# Side-chain requirements of a nanobody designed against a *Nocardia* DUF4254 protein

The surface covered by the binder was a mostly helical face of a DUF4254 domain-containing protein from *Nocardia*, where glutamates lay among aliphatic side chains and a loop formed one edge. The binder was a nanobody (VHH), and each variant was built on and compared with the working design, the best obtained up to that point. All structures, and every gain, loss or neutral effect, were computed rather than measured.

Target sequence: MPRCRIADAGTGESKLPGKDLLLAAMRGMPHRSHPVLEAAAELAILHRCRAHSPGSPGDDEIDRQRAELVLAIDRFVLFVTPVPPGGAPLHTETIGTIVDRLAWHCTDAHITHADDEHAHGMAVLLLHKLADAYDELSEEVARGRRRLPSTFRP

Starting nanobody: QVQLVESGGGLVQPGGSLRLSCAASGIEYPILSQGWYRQAPGKQRELVARSLRGGLLLYADSVKGRFTISRDNDKSTVYLQMNSLKPEDTAVYYCNILHNPTDEPILSRSWGQGTQVTVSS

Predicted starting complex, target first:
């Protein structure tokens, strides 16, 4: 996809992308170059691979690649967000984990339940509730008001 | 800088075949996945085919059984073999790769300029 040169004018935004850009990237729509958006798009592809062949031998490889992308997101978040004070509230999962869950819900809504109007509607509602929660958490993290769990790897 | 050059597009009759090529240069770090997207006039871009590490493949439902993605690692080239072409396959086809530079935490996706495929009588 050619990069949209006008979309880059939003460089004054938070260093973490908002939910609308994440969801668009997960659907394969044009997006500005951003490590979290690139990882989110790839996570969505991996979830589609699993949805097409559940329980196959490829599931272990899918899980490995998802874990690598989650880690890449979390390292980026660490680089670009302030260190929160030690007394700041601790959240139970990392940004990368939440993005991975969003990618799963995107696949669930738009691939798995695409042809069942009721199930699709319910899946879309759940997707958007999680997306709202992501926006709230990412805002707190970007301002140094929320601590995230450690993601150390050897 | 990674550069991607697509070739092999053109005009073809329904039922015909084309083979798209995407040659990559300037790759400095590992490729995580690569593949093809397309965009028809008035439509959103959509995934056509993707090749990921570990032999994982993904095809859009609209092209399964007709299109085959493959690659030649020695030539840093990914291919899309398109058989049994239909008018609804008319689109600009874009190649892209996702690569992970040695400088964490940067993921980068590179896109080609696109090649036109037109399927008409």
């Amino acid at each position: 996809m050619p990069r949209c040169r006008i979309a880059d004018a939003g460089t004054g935004e938070s260093k973490l992308p908002g939910k609308d850009l994440l969801l668009a990237a997960m659907r394969g729509m044009p997006h500005r170059s951003h490590p979290v958006l690139e990882a989110a798009a790839e996570l969505a592809i991996l979830h589609r691979c699993r949805a097409h062949s559940p329980g196959s031998p490829g599931d272990d490889e899918i899980d490995r690649q998802r874990a690598e992308l989650v880690l890449a997101i979390d390292r980026f978040v660490l680089f670009v967000t302030p260190v929160p004070p030690g007394g700041a509230p601790l959240h139970t999962e990392t940004i990368g984990t939440i993005v991975d869950r969003l990618a799963w819900h995107c696949t669930d809504a738009h691939i798995t339940h695409a042809d069942d109007e009721h199930a699709h509607g319910m899946a879309v509602l759940l997707l958007h509730k999680l997306a709202d929660a992501y926006d709230e958490l990412s805002e707190e993290v970007a301002r140094g008001r929320r601590r995230l769990p450690s993601t150390f790897r050897p | 800088q990674v550069q991607l050059v697509e070739s092999g597009g053109g005009l073809v009759q329904p039922g015909g075949s084309l083979r798209l090529s995407c040659a990559a240069s300037g790759i400095e770090y590992p490729i995580l996945s690569q593949g093809w997207y397309r965009q028809a006039p008035g439509k959103q871009r959509e995934l056509v085919a993707r090749s990921l590490r570990g032999g994982l493949l993904l095809y859009a439902d609209s092209v399964k059984g007709r299109f085959t993605i493959s690659r030649d690692n020695d030539k840093s080239t990914v291919y899309l073999q398109m058989n049994s072409l239909k008018p609804e396959d008319t689109a600009v086809y874009y190649c892209n790769i996702l690569h992970n530079p040695t400088d964490e935490p940067i993921l980068s996706r590179s896109w080609g300029q696109g090649t036109q495929v037109t399927v008409s009588s």

Residues were numbered sequentially along each chain, not by an antibody scheme.

## 1. L107G and R109S

Two CDR3 residues were swapped together. Leu107 had rested on target Ala39, while Arg109 had formed salt bridges with target Glu38 and Glu42 and a hydrogen bond to the Glu38 backbone. This variant was predicted to bind far worse than the starting design and was discarded. It could not be placed reliably on the target. Losing nonpolar contact, complementary charge or both may have been responsible.

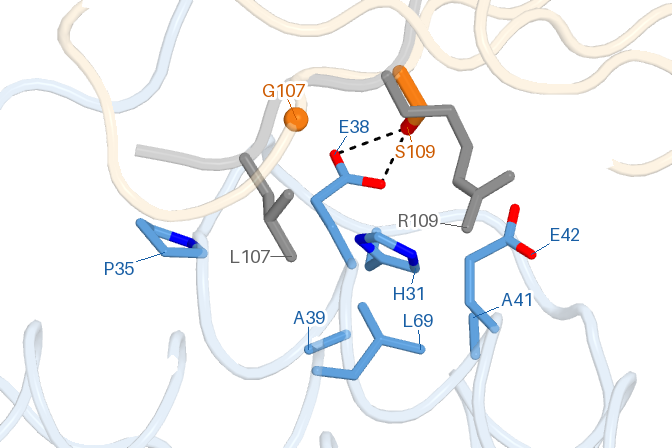
The L107G and R109S swaps near target Glu38, Ala39 and Glu42, with old side chains in gray, new ones in orange and target residues in blue. The close-ups each come from a single predicted structure, whose polar contacts are dashed; some don't hold up in repeat predictions, and the text doesn't count them.

## 2. L58G and L98H

In CDR2, Leu58 had lain against target Ile45, Arg48, Cys49 and His52; in CDR3, Leu98 had met target Glu42. The form with glycine and histidine at these positions performed far worse than the working design in the prediction and was dropped. No dependable complex emerged. Stripping away a broadly engaged leucine was a plausible cause, although the histidine could also have contributed.

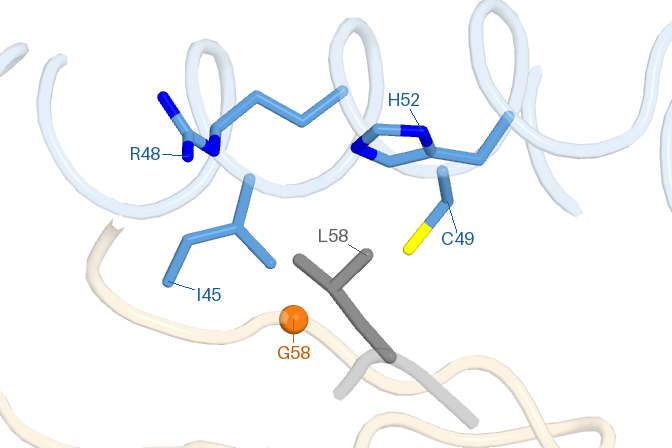
The L58G swap beside target Ile45, Arg48, Cys49 and His52.

## 3. G54P

Gly54 in CDR2 had only grazed target Glu61 and Gln65. Its swap to proline was classed as lowering predicted affinity, so glycine stayed. Pro54 still brushed Glu61, but the neighbouring binder residue Arg53 no longer packed against Gln65. Proline restricts the backbone and may have disturbed the loop shape that positioned this arginine.

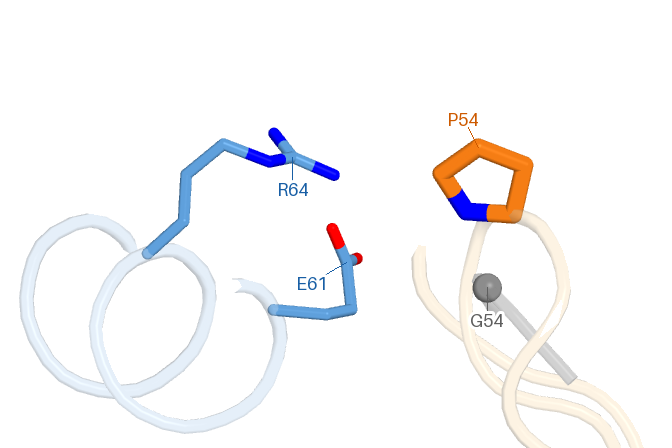
The G54P swap with target Glu61 and Arg64.

## 4. R50K

Arg50 in CDR2 had formed a salt bridge with target Glu42 and leaned on target Ile45. With lysine there, the binder was computed to be looser than the working design, and the swap was rejected.

Lys50 kept both partners, and binder Leu107 gained contact with target Pro35. However, binder Leu52, Arg53 and Leu58 lost their packing against target Ile45, Gln65 and Arg48, respectively. Charge alone seemed insufficient; arginine's broad guanidinium group may have helped to seat the whole of CDR2.

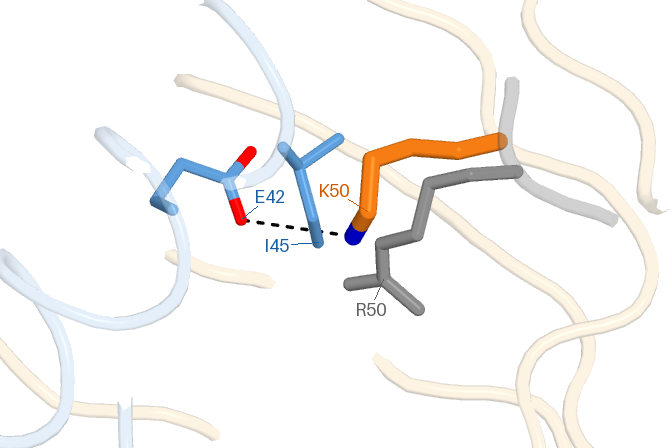
The R50K swap next to target Glu42 and Ile45.

## 5. L58D and E104S

Binder Leu58 had covered the target patch around Ile45 and Cys49, and Glu104 in CDR3 had paired with target Arg75. When aspartate and serine were modelled in their places, the complex was strongly destabilized, and neither swap was kept. The binding geometry was left uncertain. A carboxylate on a partly nonpolar patch and the removal of a salt bridge were both possible costs.

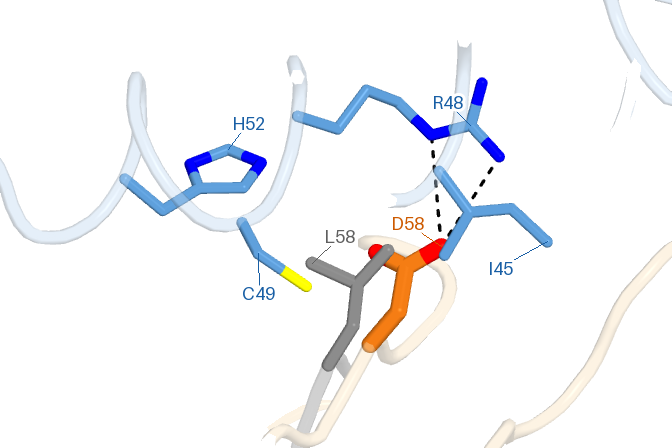
The L58D swap facing target Ile45, Arg48, Cys49 and His52.

## 6. R50V and R109N

Binder Arg50 and Arg109 had both paired with target Glu42, the former also touching target Ile45 and the latter target Glu38. The double mutant was expected to bind far less avidly than the working design and was set aside. Its position on the target could not be established. Removing so much positive charge opposite acidic residues probably mattered, though the share of each swap was unknown.

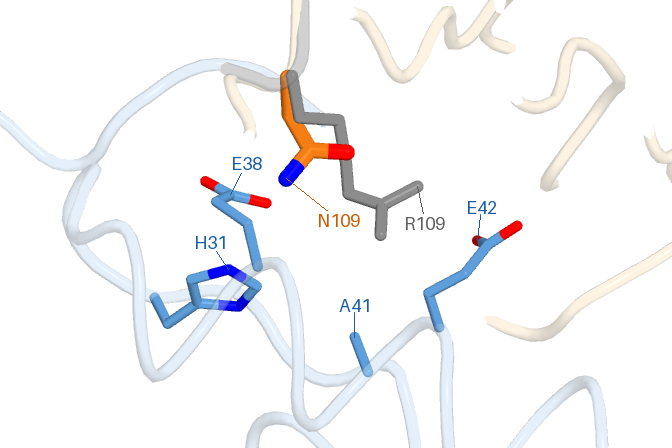
The R109N swap, with the variant laid onto the earlier design's pose, near target Glu38 and Glu42.

## 7. L32M

Leu32 in CDR1 had made only glancing contact with target Gln65 and Leu69. The methionine variant was predicted to bind about as well as the working design, which remained unchanged. Met32 settled against Leu69, while binder Arg109 lost its hydrogen bond to the backbone of target Glu38. The two changes may have offset each other, or both may have mattered little.

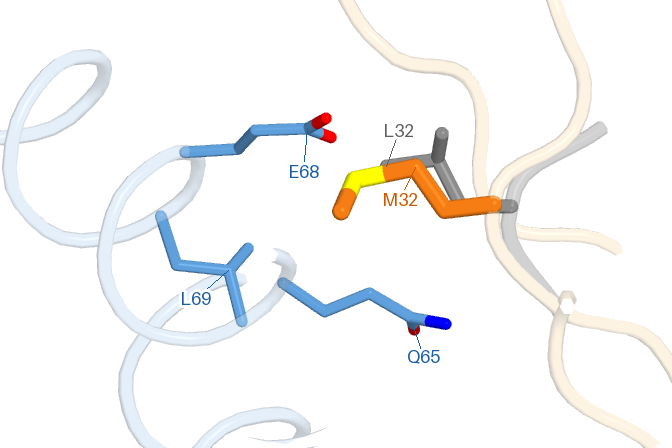
The L32M swap alongside target Gln65, Glu68 and Leu69.

## 8. L107A

Binder Leu107, which had sat on target Ala39, was shortened to alanine. Against the target, this form was computed to perform far worse than the working design, and leucine was retained. No trustworthy binding arrangement was found. A target side chain as small as alanine probably needed a large nonpolar partner to fill the space above it. This suggested that L107G alone could have accounted for the first variant's result.

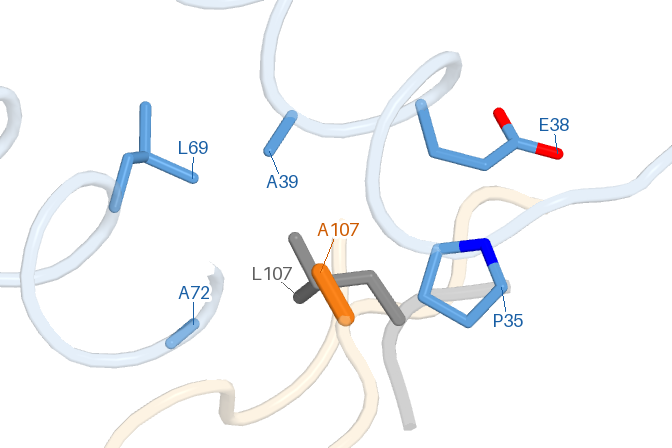
The L107A swap among target Pro35, Ala39, Leu69 and Ala72.

## 9. P105G

Pro105 in CDR3 had pressed against target Arg75 and Phe79. The glycine variant was classed as enhancing predicted affinity and became the working design.

Gly105 merely skimmed target Ala72, and the hydrogen bond from binder Arg109 to the backbone of target Glu38 disappeared, so the contacts did not explain the gain. One possibility was that glycine's backbone freedom let CDR3 lie on the target with less strain.

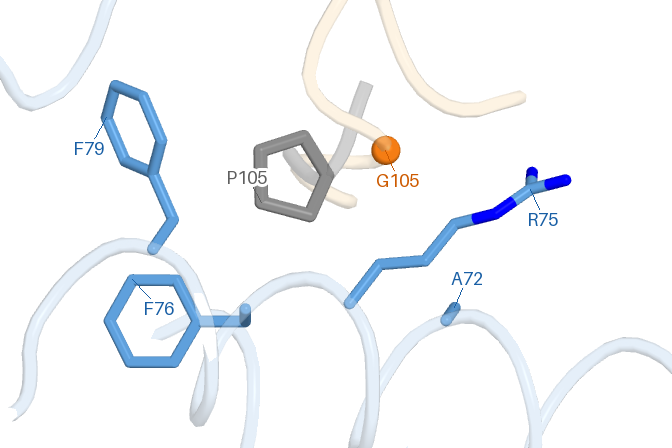
The P105G swap near target Ala72, Arg75, Phe76 and Phe79.

## 10. G105L

The newly adopted Gly105, in marginal contact with target Ala72, was swapped for leucine. The calculation indicated a looser binder than the working design, so glycine was kept. Leu105 did pack against target Ala72 and Arg75. Both proline and leucine thus touched more of the target than glycine yet fared worse, which hinted that flexibility or small size counted for more than packing here.

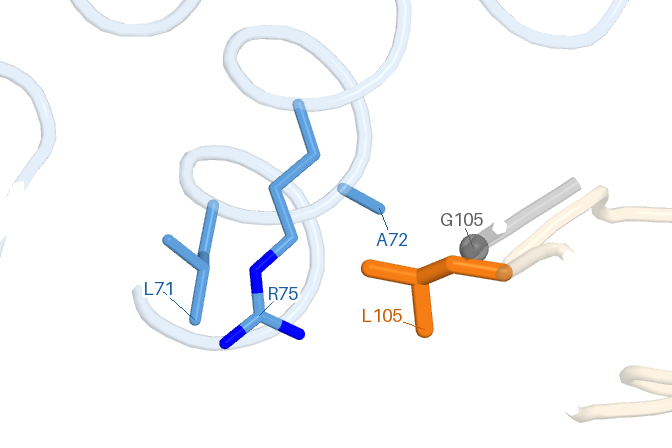
The G105L swap beside target Leu71, Ala72 and Arg75.

## 11. G54I and L58T

Two β-branched residues entered CDR2, where Gly54 had lightly touched target Glu61 and Gln65 and Leu58 had covered target Ile45, Arg48, Cys49 and His52. When the pair was modelled, the complex was greatly destabilized, and both swaps were abandoned. The new contacts could not be determined. Isoleucine may have strained the loop, or threonine may have been too short and polar for the patch.

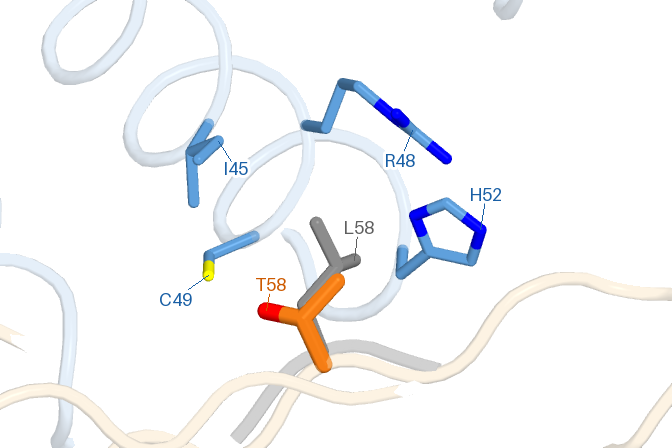
The L58T swap, with the variant superposed on the earlier design's pose, opposite target Ile45, Arg48, Cys49 and His52.

## 12. L52V

Leu52 in CDR2 had nestled against target Ile45 and Leu46. The valine mutant was expected to bind much less avidly than the working design and was not carried forward. Val52 made only faint contact with those residues and with target Glu42 and Gln65. Valine is also nonpolar but one carbon shorter, so the position apparently depended on leucine's reach.

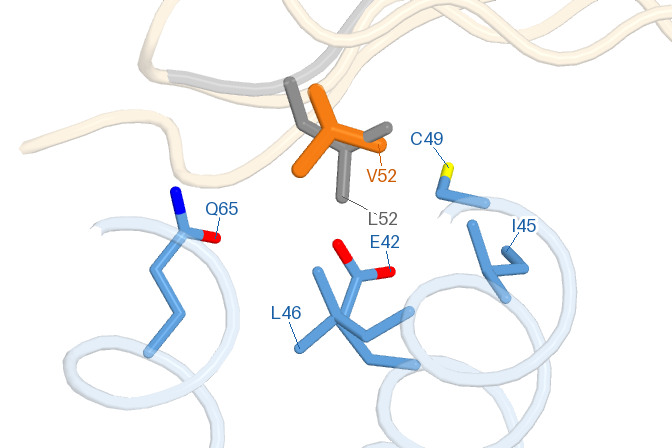
The L52V swap amid target Glu42, Ile45, Leu46 and Gln65.

## 13. L58Y

Binder Leu58, lying on target Ile45, Arg48, Cys49 and His52, was swapped for tyrosine. This variant was predicted to bind better and became the working design, now carrying both Gly105 and Tyr58.

The tyrosine kept the same partners, and the binder's framework residue Leu47 gained contact with Ile45. A flat aromatic ring probably covered the patch more fully. That reading fitted the poor predictions with glycine, aspartate and threonine here, although each of those had come with a second swap.

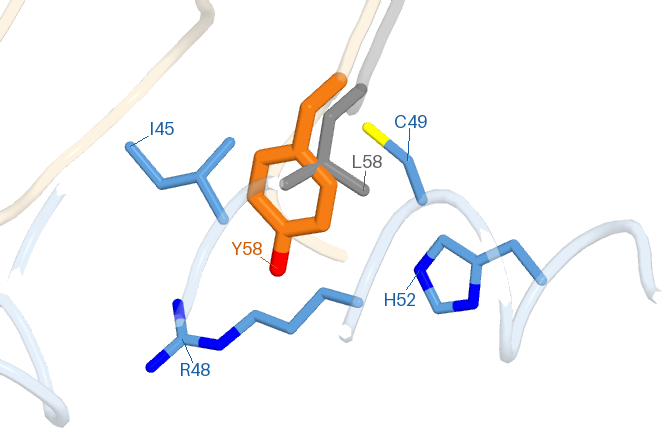
The L58Y swap against target Ile45, Arg48, Cys49 and His52.

## 14. S33H

Ser33 in CDR1 had formed a hydrogen bond with target Glu42. In the prediction, the histidine form performed far worse than the working design, and serine stayed.

His33 nevertheless packed against Glu42 and hydrogen-bonded to both it and target Gln65, while binder Arg109 regained a salt bridge to Glu42. These contacts offered no explanation for the loss. The ring may have crowded the site or buried polar atoms at a cost its bonds did not repay.

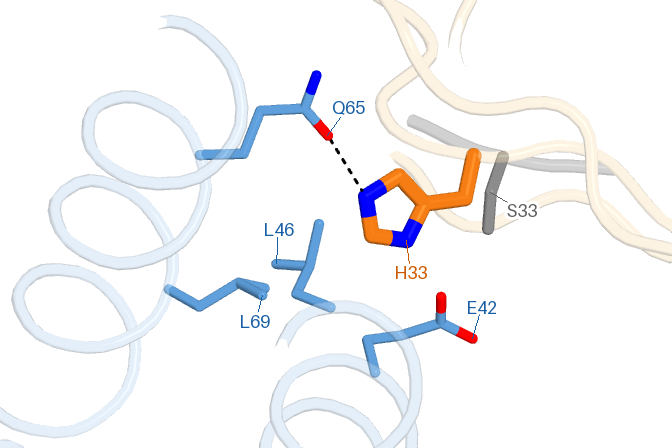
The S33H swap with target Glu42, Leu46, Gln65 and Leu69.

## 15. N100F and P101D

Neither Asn100 nor Pro101 in CDR3 had made lasting contact with the target. With phenylalanine and aspartate in their places, the binder was computed to be tighter than the working design, and both swaps were adopted.

Phe100 lay against target Glu68, whereas Asp101 found no consistent partner. The ring may have added useful packing along the glutamate side chain, and replacing proline may have relaxed the loop, but neither swap was tested alone.

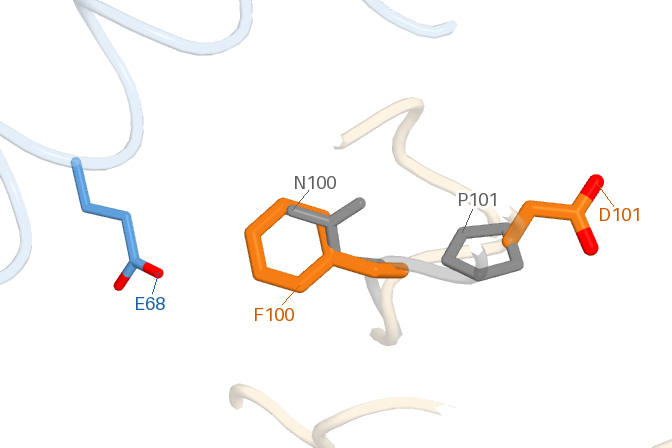
The N100F and P101D swaps with target Glu68.

## The final design and the preferences of the target

The best design combined L58Y, N100F, P101D and P105G. It was predicted to bind far better than the starting nanobody, and its interface was modelled with confidence.

Final nanobody: QVQLVESGGGLVQPGGSLRLSCAASGIEYPILSQGWYRQAPGKQRELVARSLRGGLLYYADSVKGRFTISRDNDKSTVYLQMNSLKPEDTAVYYCNILHFDTDEGILSRSWGQGTQVTVSS

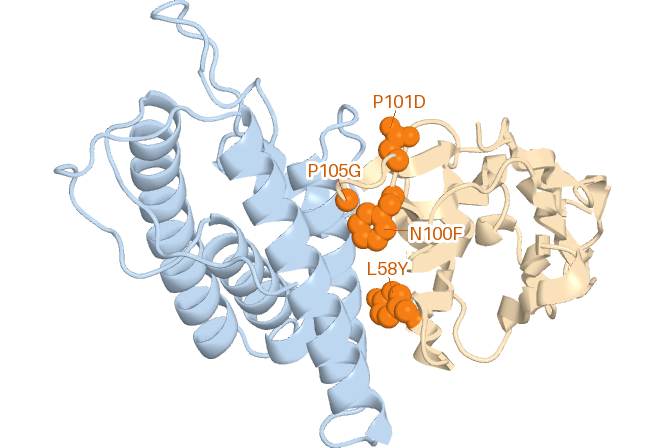
The whole final complex, with the target in pale blue, the binder in pale orange and side chains that differ from the start as orange spheres.

The predictions favored substantial nonpolar side chains along the target's helical face. On the binder, this meant leucine at position 52 to reach target Ile45 and Leu46, tyrosine at 58 to span Ile45, Arg48, Cys49 and His52, and leucine at 107 to cover Ala39 and Ala72. Elsewhere in CDR3, they favored glycine at 105 and the Phe100–Asp101 pair, and in the final model binder Ile106 also met target Pro35 and Phe76.

Opposite the target's glutamates, the predictions favored a small hydrogen-bond donor and retained arginines. Binder Ser33 bonded to target Glu42, while binder Arg53 and Arg109 paired with target Glu68 and Glu38, although neither arginine was swapped alone. Binder Arg50 was preferred to lysine, even though its remaining contact in the final model was with target Ile45.

The changes to avoid, by the same predictions, were shortening binder Leu52 or Leu107, enlarging Ser33 to histidine, and placing proline at 54 or proline or leucine at 105. Small residues at 58 and the loss of Arg109 were also suspect, though only on evidence from paired swaps. Added contacts alone did not ensure tighter predicted binding.